The binder covered a surface of a betaproteobacterial porin made almost entirely of loops, along with a short stretch of helix. This surface mixed hydrophobic side chains with polar residues and exposed backbone.

Target sequence: MKKTLLATALALCATSTAYAADPEPDFTFTGNAGLFSDYRFRGFSQTNLKPAMQGGFDFAHKSGFYLGNWNSNVASELFSGGNLEMDFYGGYKFKYEDFAFDVGGLYYYYPGSKLNGSTIDNFELYGAVGWGPFTLKYSHGMTDFFGAPNSKNNYYLDLGAAFDLGDGWGANAHVGYQKLKNDATGLDHYVDYKAGVTKDLNGWILGLSLVTTSKKDWVITNKGKNAGRFGAVLGLSKAF

Starting nanobody (VHH): EVQLVESGGGLVQAGGSLRLSCVASGISLKYSIVAWYRQPPGNERDWVATIHKDDTSYADSVKGRFTVSRDNAKNTLYLQMNSLEPEDTATYYCWDFLHRIWGQGTLVTVSS

The predicted pose of the binder on its target:
């Protein structure tokens, strides 16, 4: 397993890059699992600032086609009674000159959640371009934003960077901009920030990230704390 | 056990006033982002007003006529509706963005 696993951890839930394979196999099928001190989605804790167990699997074909799944526990009081997020994604990766492209879709499923006549499930289409250590990704909301009424066509811009520092060390950072539908919800946008370091310990990835948002108090934990607050996330993960 | 319950709807003449209430249980509204939405007969739910702490925002169609407020001691969200028009006829719902939960709704009918 190559630098692809670090990129998957940085991308939170969606990006496998079994793309790195030379033409030895026609396809790969990999898994991952990890423990994290907090699940931050675009800067906001989904677990009341408490631990999460995360993981999933990825299928990638040498043509650039991929399918994947990623999962995490979530706090049921924040997810209409649901306690699990299951993400399903797929798309196509290709290169052109020094640029790497990724186009696909991502479906967020919350089994066991309940809303009268609606859902908190979410679907986005995305496109990304990578150049050297940098990635720019645009995600477009094809559905309401996690059940928020009248919020279709929301979007998220993600500018990220990942650096291989040698000797199993890595560094990463990202800034994200989430645009919401102000005229249809009363909410306009927020920004999230993340920077972190990782160490590869013979296939085990130990990571520490600092995370914050521009709207620290938009999401409140069950204990009354700001879920968008500045905080640190410690993680230990492995690919199979 | 998280619940929102709307009340205060009814029949009112055009030009009249009405105050809606949304009582929350199992959650605190003090720091939540909460909103009023309305569903006119045969239509989709439309956004009316949002409150977060002391910050409020309103749909253009209700600005100057409706006021959203909150009583933290009673854990209750209010919508004061003045200068009502027949186009304000709808079922009014409160919504908590954090917990993604609706109330059951309260019907407001404005007769001309």

All structures and binding effects were computed, not measured. Numbering runs sequentially along each chain, without an antibody scheme.

At the start, the nanobody's framework lay against the target loops around P149 and T185. CDR1 and CDR2 reached target T185, L187 and the D217–I220 stretch, while CDR3 spanned several loops, touching target residues including F146, L187 and V219. A script chose the mutations, all in the binder, and each mutant was built on and compared with the baseline, the best design so far.

## Mutant 1: Y31R/L98T

Under Y31R/L98T, interaction with the target was predicted to be favoured. In CDR1, R31 kept the tyrosine's packing against target I220 and added hydrogen bonds to N226 and the G224 backbone. In CDR3, T98 rested on target V219 as leucine had. Arginine's long stem and polar tip plausibly suited this site, although neither mutation was tested alone. Both entered the baseline.

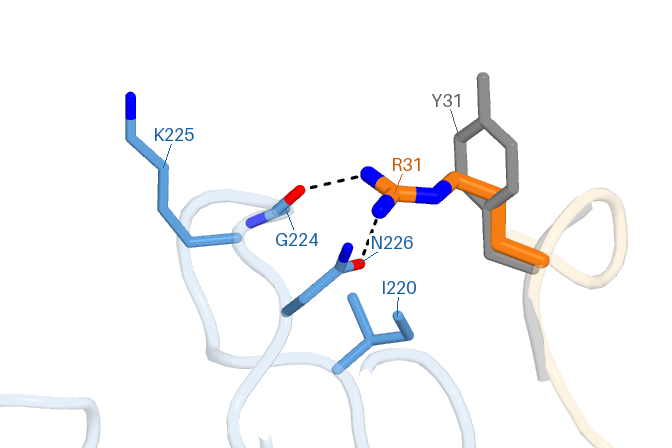
Y31R beside target I220, G224, K225 and N226, with the old side chain gray, the new one orange and target residues blue. Dashes in these pictures mark polar contacts in a single prediction; the text counts only contacts that most of the models share.

## Mutant 2: F97T/H99R

F97T/H99R made the modelled binding far worse, and the baseline stayed. Binder F97 had packed against target A148, T185 and L187, and binder H99 against target E77. The mutant could not be placed reliably, so its contacts were unknown. Threonine was probably too small to bridge those loops, though R99 may have contributed.

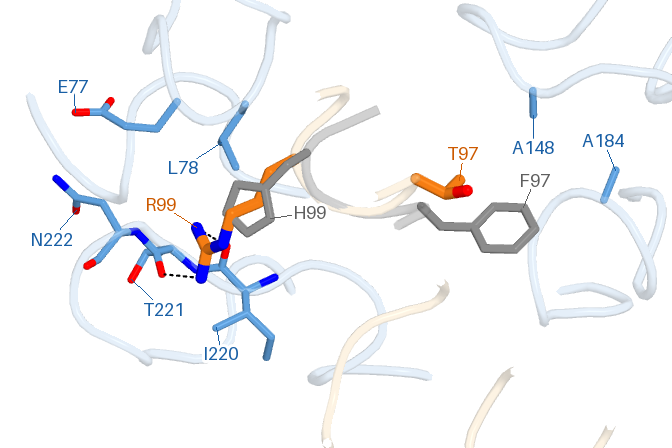
H99R and F97T with target E77, L78, A148, A184 and I220.

## Mutant 3: R31D/H52Q/K53N/T98N

With R31D/H52Q/K53N/T98N, the binder was predicted to bind far more weakly than the baseline. D31 still touched target I220 but no longer bonded to G224 or N226. Q52 only grazed target D217 and W218, N53 lost the salt bridge to D217, and N98 traded packing on target V219 for a bond to the W218 backbone. The pose shifted, separating binder W95 from target A148 and binder R100 from the packing it had on target F146. No single cause stood out, and the set was dropped.

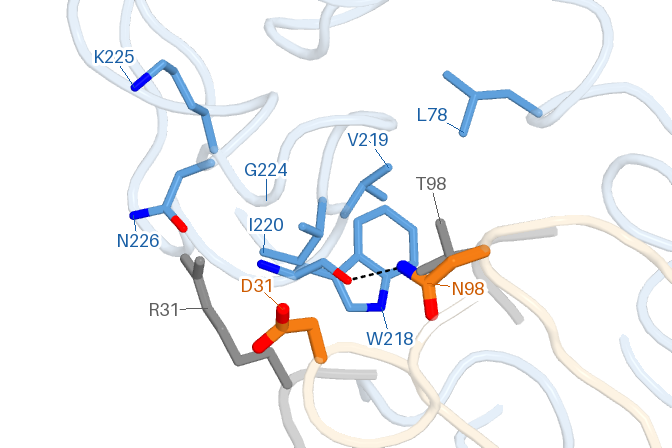
T98N and R31D with target W218, V219, I220, G224 and N226.

## Mutant 4: R31Q/H52Y/K53H/H99Y

R31Q/H52Y/K53H/H99Y was flagged by the prediction as looser than the baseline and was not kept. Q31 held target I220 and G224 but lost N226. Y52 and H53 hydrogen-bonded to target D217, replacing a backbone bond and the salt bridge, while Y99 packed on target L78 as well as E77. The added aromatic packing apparently did not offset the altered polar contacts.

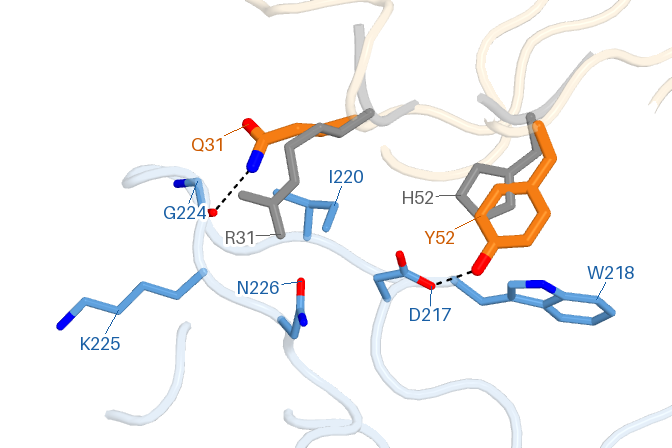
R31Q and H52Y with target D217, W218, I220, G224 and N226.

## Mutant 5: R31M/R100T

R31M/R100T modified the binder, and its predicted affinity fell. M31 retained only the packing on target I220. T100 kept its contacts with target L78, S80 and I120 but lost F79 and F146, suggesting that it was too short. Binder H99 also left target E77, while binder Q104 gained a hydrogen bond to target N116. The baseline stood.

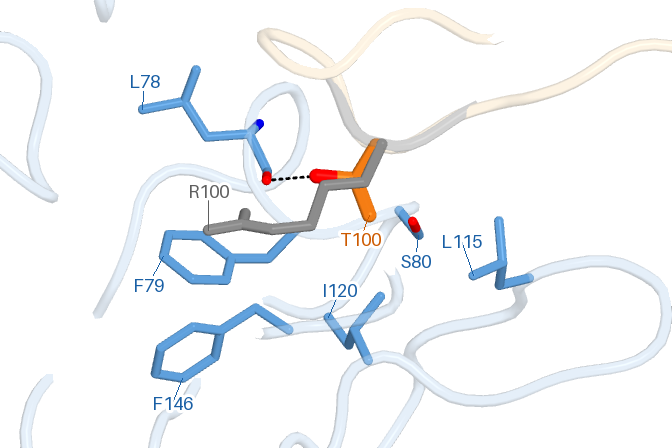
R100T with target L78, F79, S80, I120 and F146.

## Mutant 6: F97M/R100I

The computed verdict on F97M/R100I was that binding worsened. M97 still covered target T185 and L187 but missed A148. I100 kept only its backbone bond to target S80, and binder H99 again left target E77. Isoleucine made none of arginine's packing, so hydrophobicity alone seemed insufficient there. Neither mutation was retained.

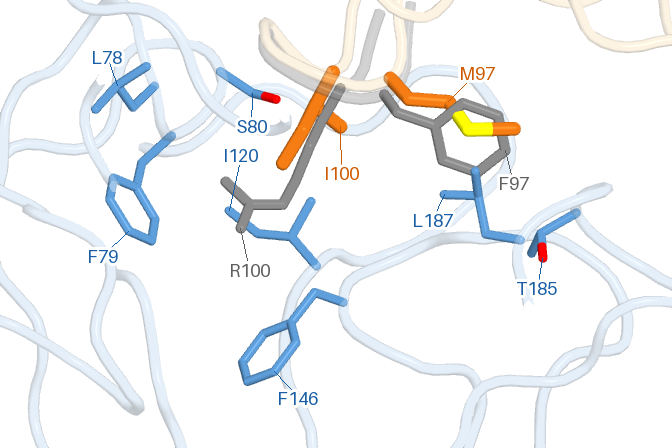
R100I and F97M with target F79, S80, I120, F146, T185 and L187.

## Mutant 7: F97H/I101T

Under F97H/I101T, interaction was predicted to be strongly disfavoured, and the pair was discarded. No dependable pose emerged. Binder I101 had only brushed target L115, so suspicion fell on position 97, where a smaller, polar ring may have fitted poorly against target A148 and L187. An effect of T101 on the shape of CDR3 remained possible.

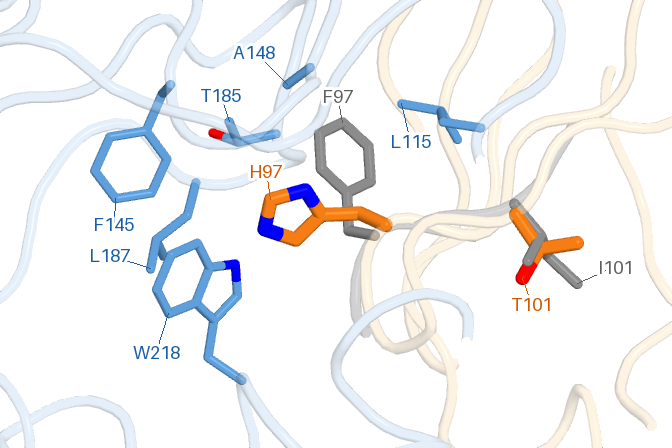
F97H and I101T with target L115, A148, T185 and L187.

## Mutant 8: S28T/R31Y

S28T/R31Y made about no difference to modelled binding. Y31 gave up arginine's hydrogen bonds and packed on target I220, N222 and G224. T28 packed against and hydrogen-bonded to target N222, where serine had made no lasting contact. The pose moved, with changes that included binder V2 meeting target E77 and binder I33 leaving target L187. Gains and losses may have cancelled, and the baseline kept S28 and R31.

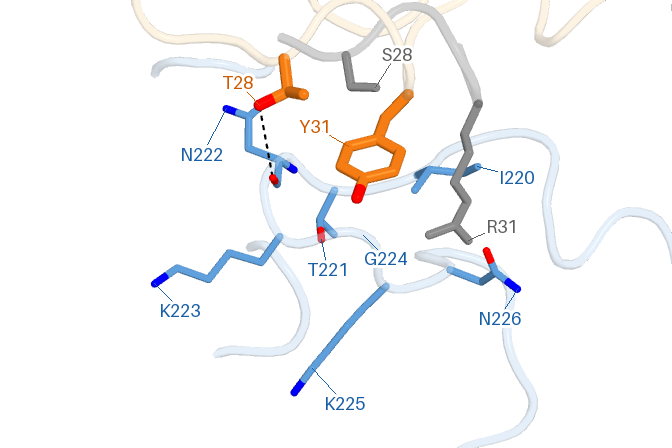
R31Y and S28T with target I220, N222, G224 and N226.

## Mutant 9: K53P/D54E/S57K/R100K

With K53P/D54E/S57K/R100K, the binder was predicted to bind more strongly than the baseline. P53 gave up the salt bridge to target D217, and E54, like the aspartate, made no persistent contact. K57 packed on target G186, which serine had scarcely reached, and binder H52 switched its hydrogen bond from the backbone of target D217 to that of G186. Binder Y37 gained packing on target N150. K100 preserved arginine's contacts except the bond to the target F146 backbone.

Closer engagement of CDR2 with the G186 loop may explain the gain, but no mutation was isolated. All four were carried forward.

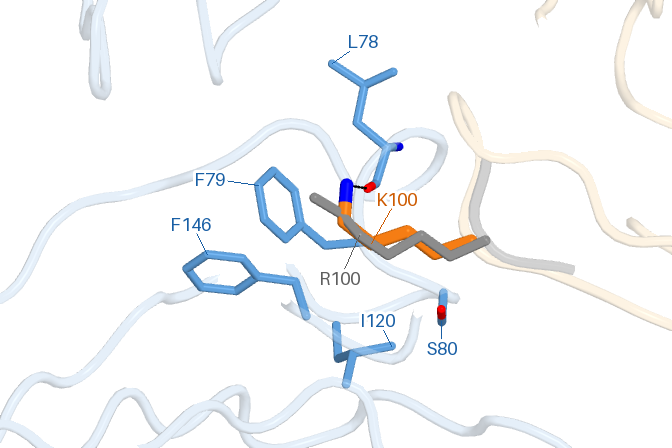
R100K with target L78, F79, S80, I120 and F146.

## Mutant 10: T50H/W95I/H99F/K100W

T50H/W95I/H99F/K100W was flagged as far looser in predicted binding, leaving the baseline unchanged. Binder T50 had bonded to the target T185 backbone, W95 had lain across target G147–P149, H99 had touched target E77, and K100 had reached target L78–S80, I120 and F146. Without a trustworthy pose, lost packing could not be distinguished from crowding by the larger rings.

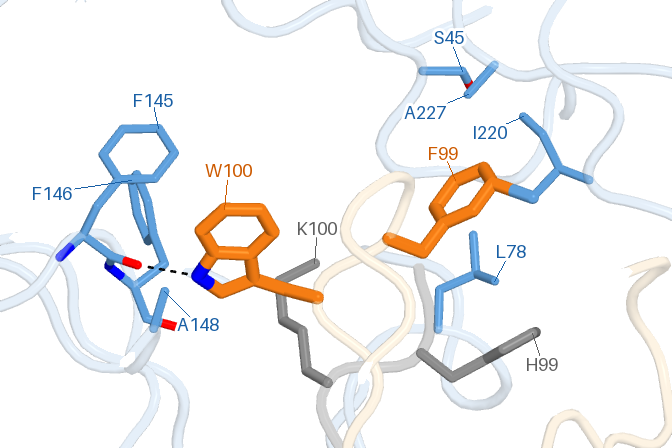
K100W and H99F with target L78, F145, F146, A148 and I220.

## Mutant 11: I33V/W95L/F97V/T98I

Through I33V/W95L/F97V/T98I, expected affinity fell sharply, and the set was rejected. Its placement on the target was uncertain. Binder I33, W95 and F97 had together covered target G147–P149, T185, L187 and W218, whereas T98 made only glancing contact. Shrinking those three side chains probably hollowed out the hydrophobic centre of the interface.

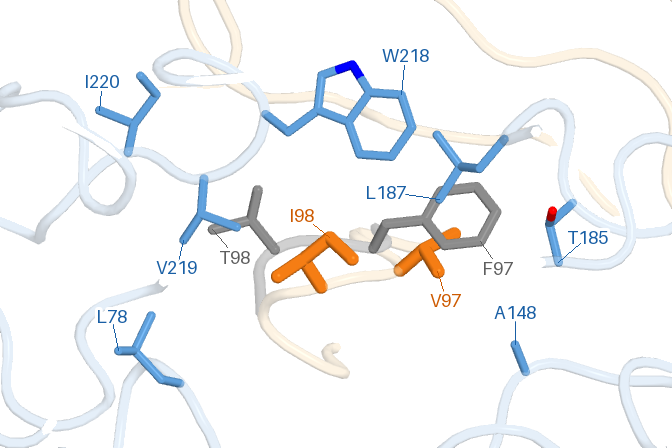
T98I and F97V with target A148, T185, L187, W218 and V219.

## Mutant 12: R31F/P53V/F97Y/T98A

For R31F/P53V/F97Y/T98A, the predicted verdict was worse binding, so the baseline held. F31 packed on target I220 without hydrogen bonds, V53 found no stable partner, and A98 touched target V219. Y97 kept target L187 but lost A148 and T185, perhaps because its hydroxyl was hard to accommodate. Binder H52 returned from target G186 to D217, and binder Y37 lost its bond to target P149 and its packing on N150.

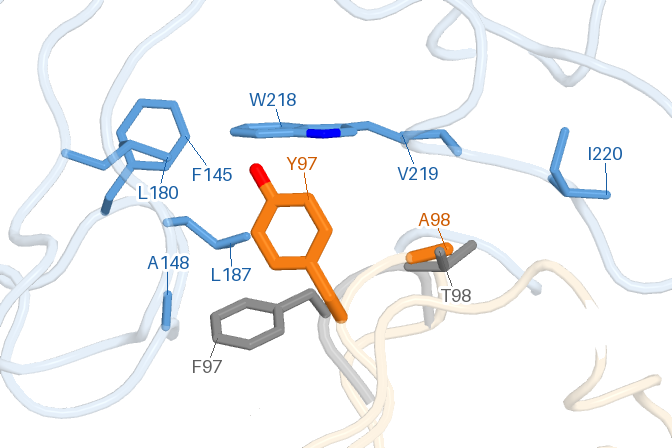
F97Y and T98A with target A148, L187, W218 and V219.

## Mutant 13: F97V/K100Y

Under F97V/K100Y, the computed interaction was heavily disfavoured. V97 reached only target T185. Y100 packed on target F146 and bonded to the F145 and F146 backbone, but abandoned L78–S80 and I120. The binder shifted, and its Y37 and W47 lost hydrogen bonds to target P149 and T185, respectively. These CDR3 positions thus seemed to help seat the framework, and neither mutation was kept.

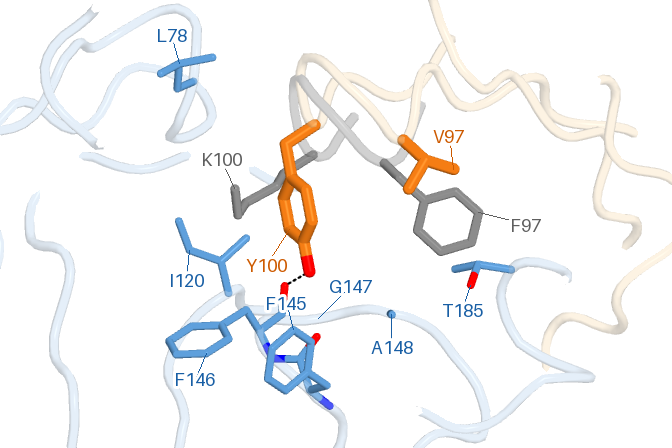
K100Y and F97V with target L78, I120, F145, F146, A148 and T185.

## Mutant 14: R31Y/I33Y/W95Q/T98W

R31Y/I33Y/W95Q/T98W made predicted binding far worse and was not adopted. W98 packed broadly on target F145, L187, W218 and V219, and Y33 added a bond to the target G186 backbone. However, Q95 lost tryptophan's hold on target G147–P149, and Y31 lacked arginine's hydrogen bonds. Binder Y37 lost contacts at target P149 and N150, and binder H52 moved back to target D217. Bulk elsewhere apparently could not make up for these losses.

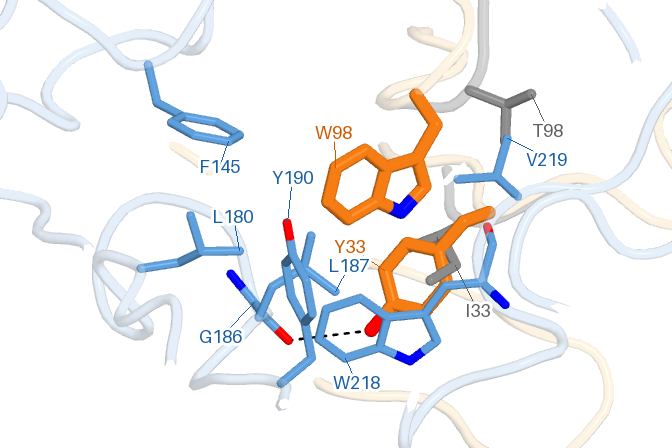
T98W and I33Y with target F145, G186, L187, W218 and V219.

## The resulting design

Mutant 9 was the best overall. It carried Y31R/K53P/D54E/S57K/L98T/R100K and was predicted to bind far better than the starting nanobody.

Final sequence: EVQLVESGGGLVQAGGSLRLSCVASGISLKRSIVAWYRQPPGNERDWVATIHPEDTKYADSVKGRFTVSRDNAKNTLYLQMNSLEPEDTATYYCWDFTHKIWGQGTLVTVSS

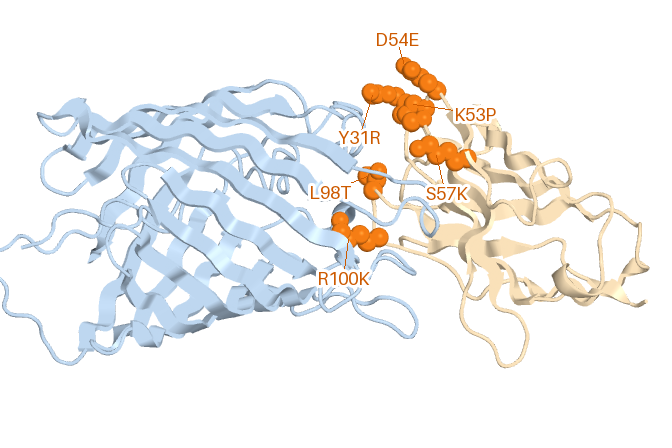
The final complex, with the target pale blue, the binder pale orange and side chains that differ from the start as orange spheres.

The predictions favoured an aromatic centre in CDR3, with W95 over target G147–P149 and F97 bridging target A148, T185 and L187. Every mutant that replaced either fared worse, although each also carried other mutations. Around that centre, binder Y37, R45, W47, T50 and H52 hydrogen-bonded to the P149 and T185 loops, largely to their backbone. The best design placed H52 and K57 at target G186 and did without the D217 salt bridge.

At binder position 100, the predictions favoured lysine or arginine, long enough to pack on target F79, I120 and F146 while bonding to the L78 backbone. Position 31 suited arginine, reaching across target I220 to G224 and N226, though tyrosine paired with T28 did about as well. The changes to avoid, on these predictions, were smaller or more polar side chains at 95 and 97, short branched or aromatic ones at 100, and extra contacts bought at the expense of the aromatic centre.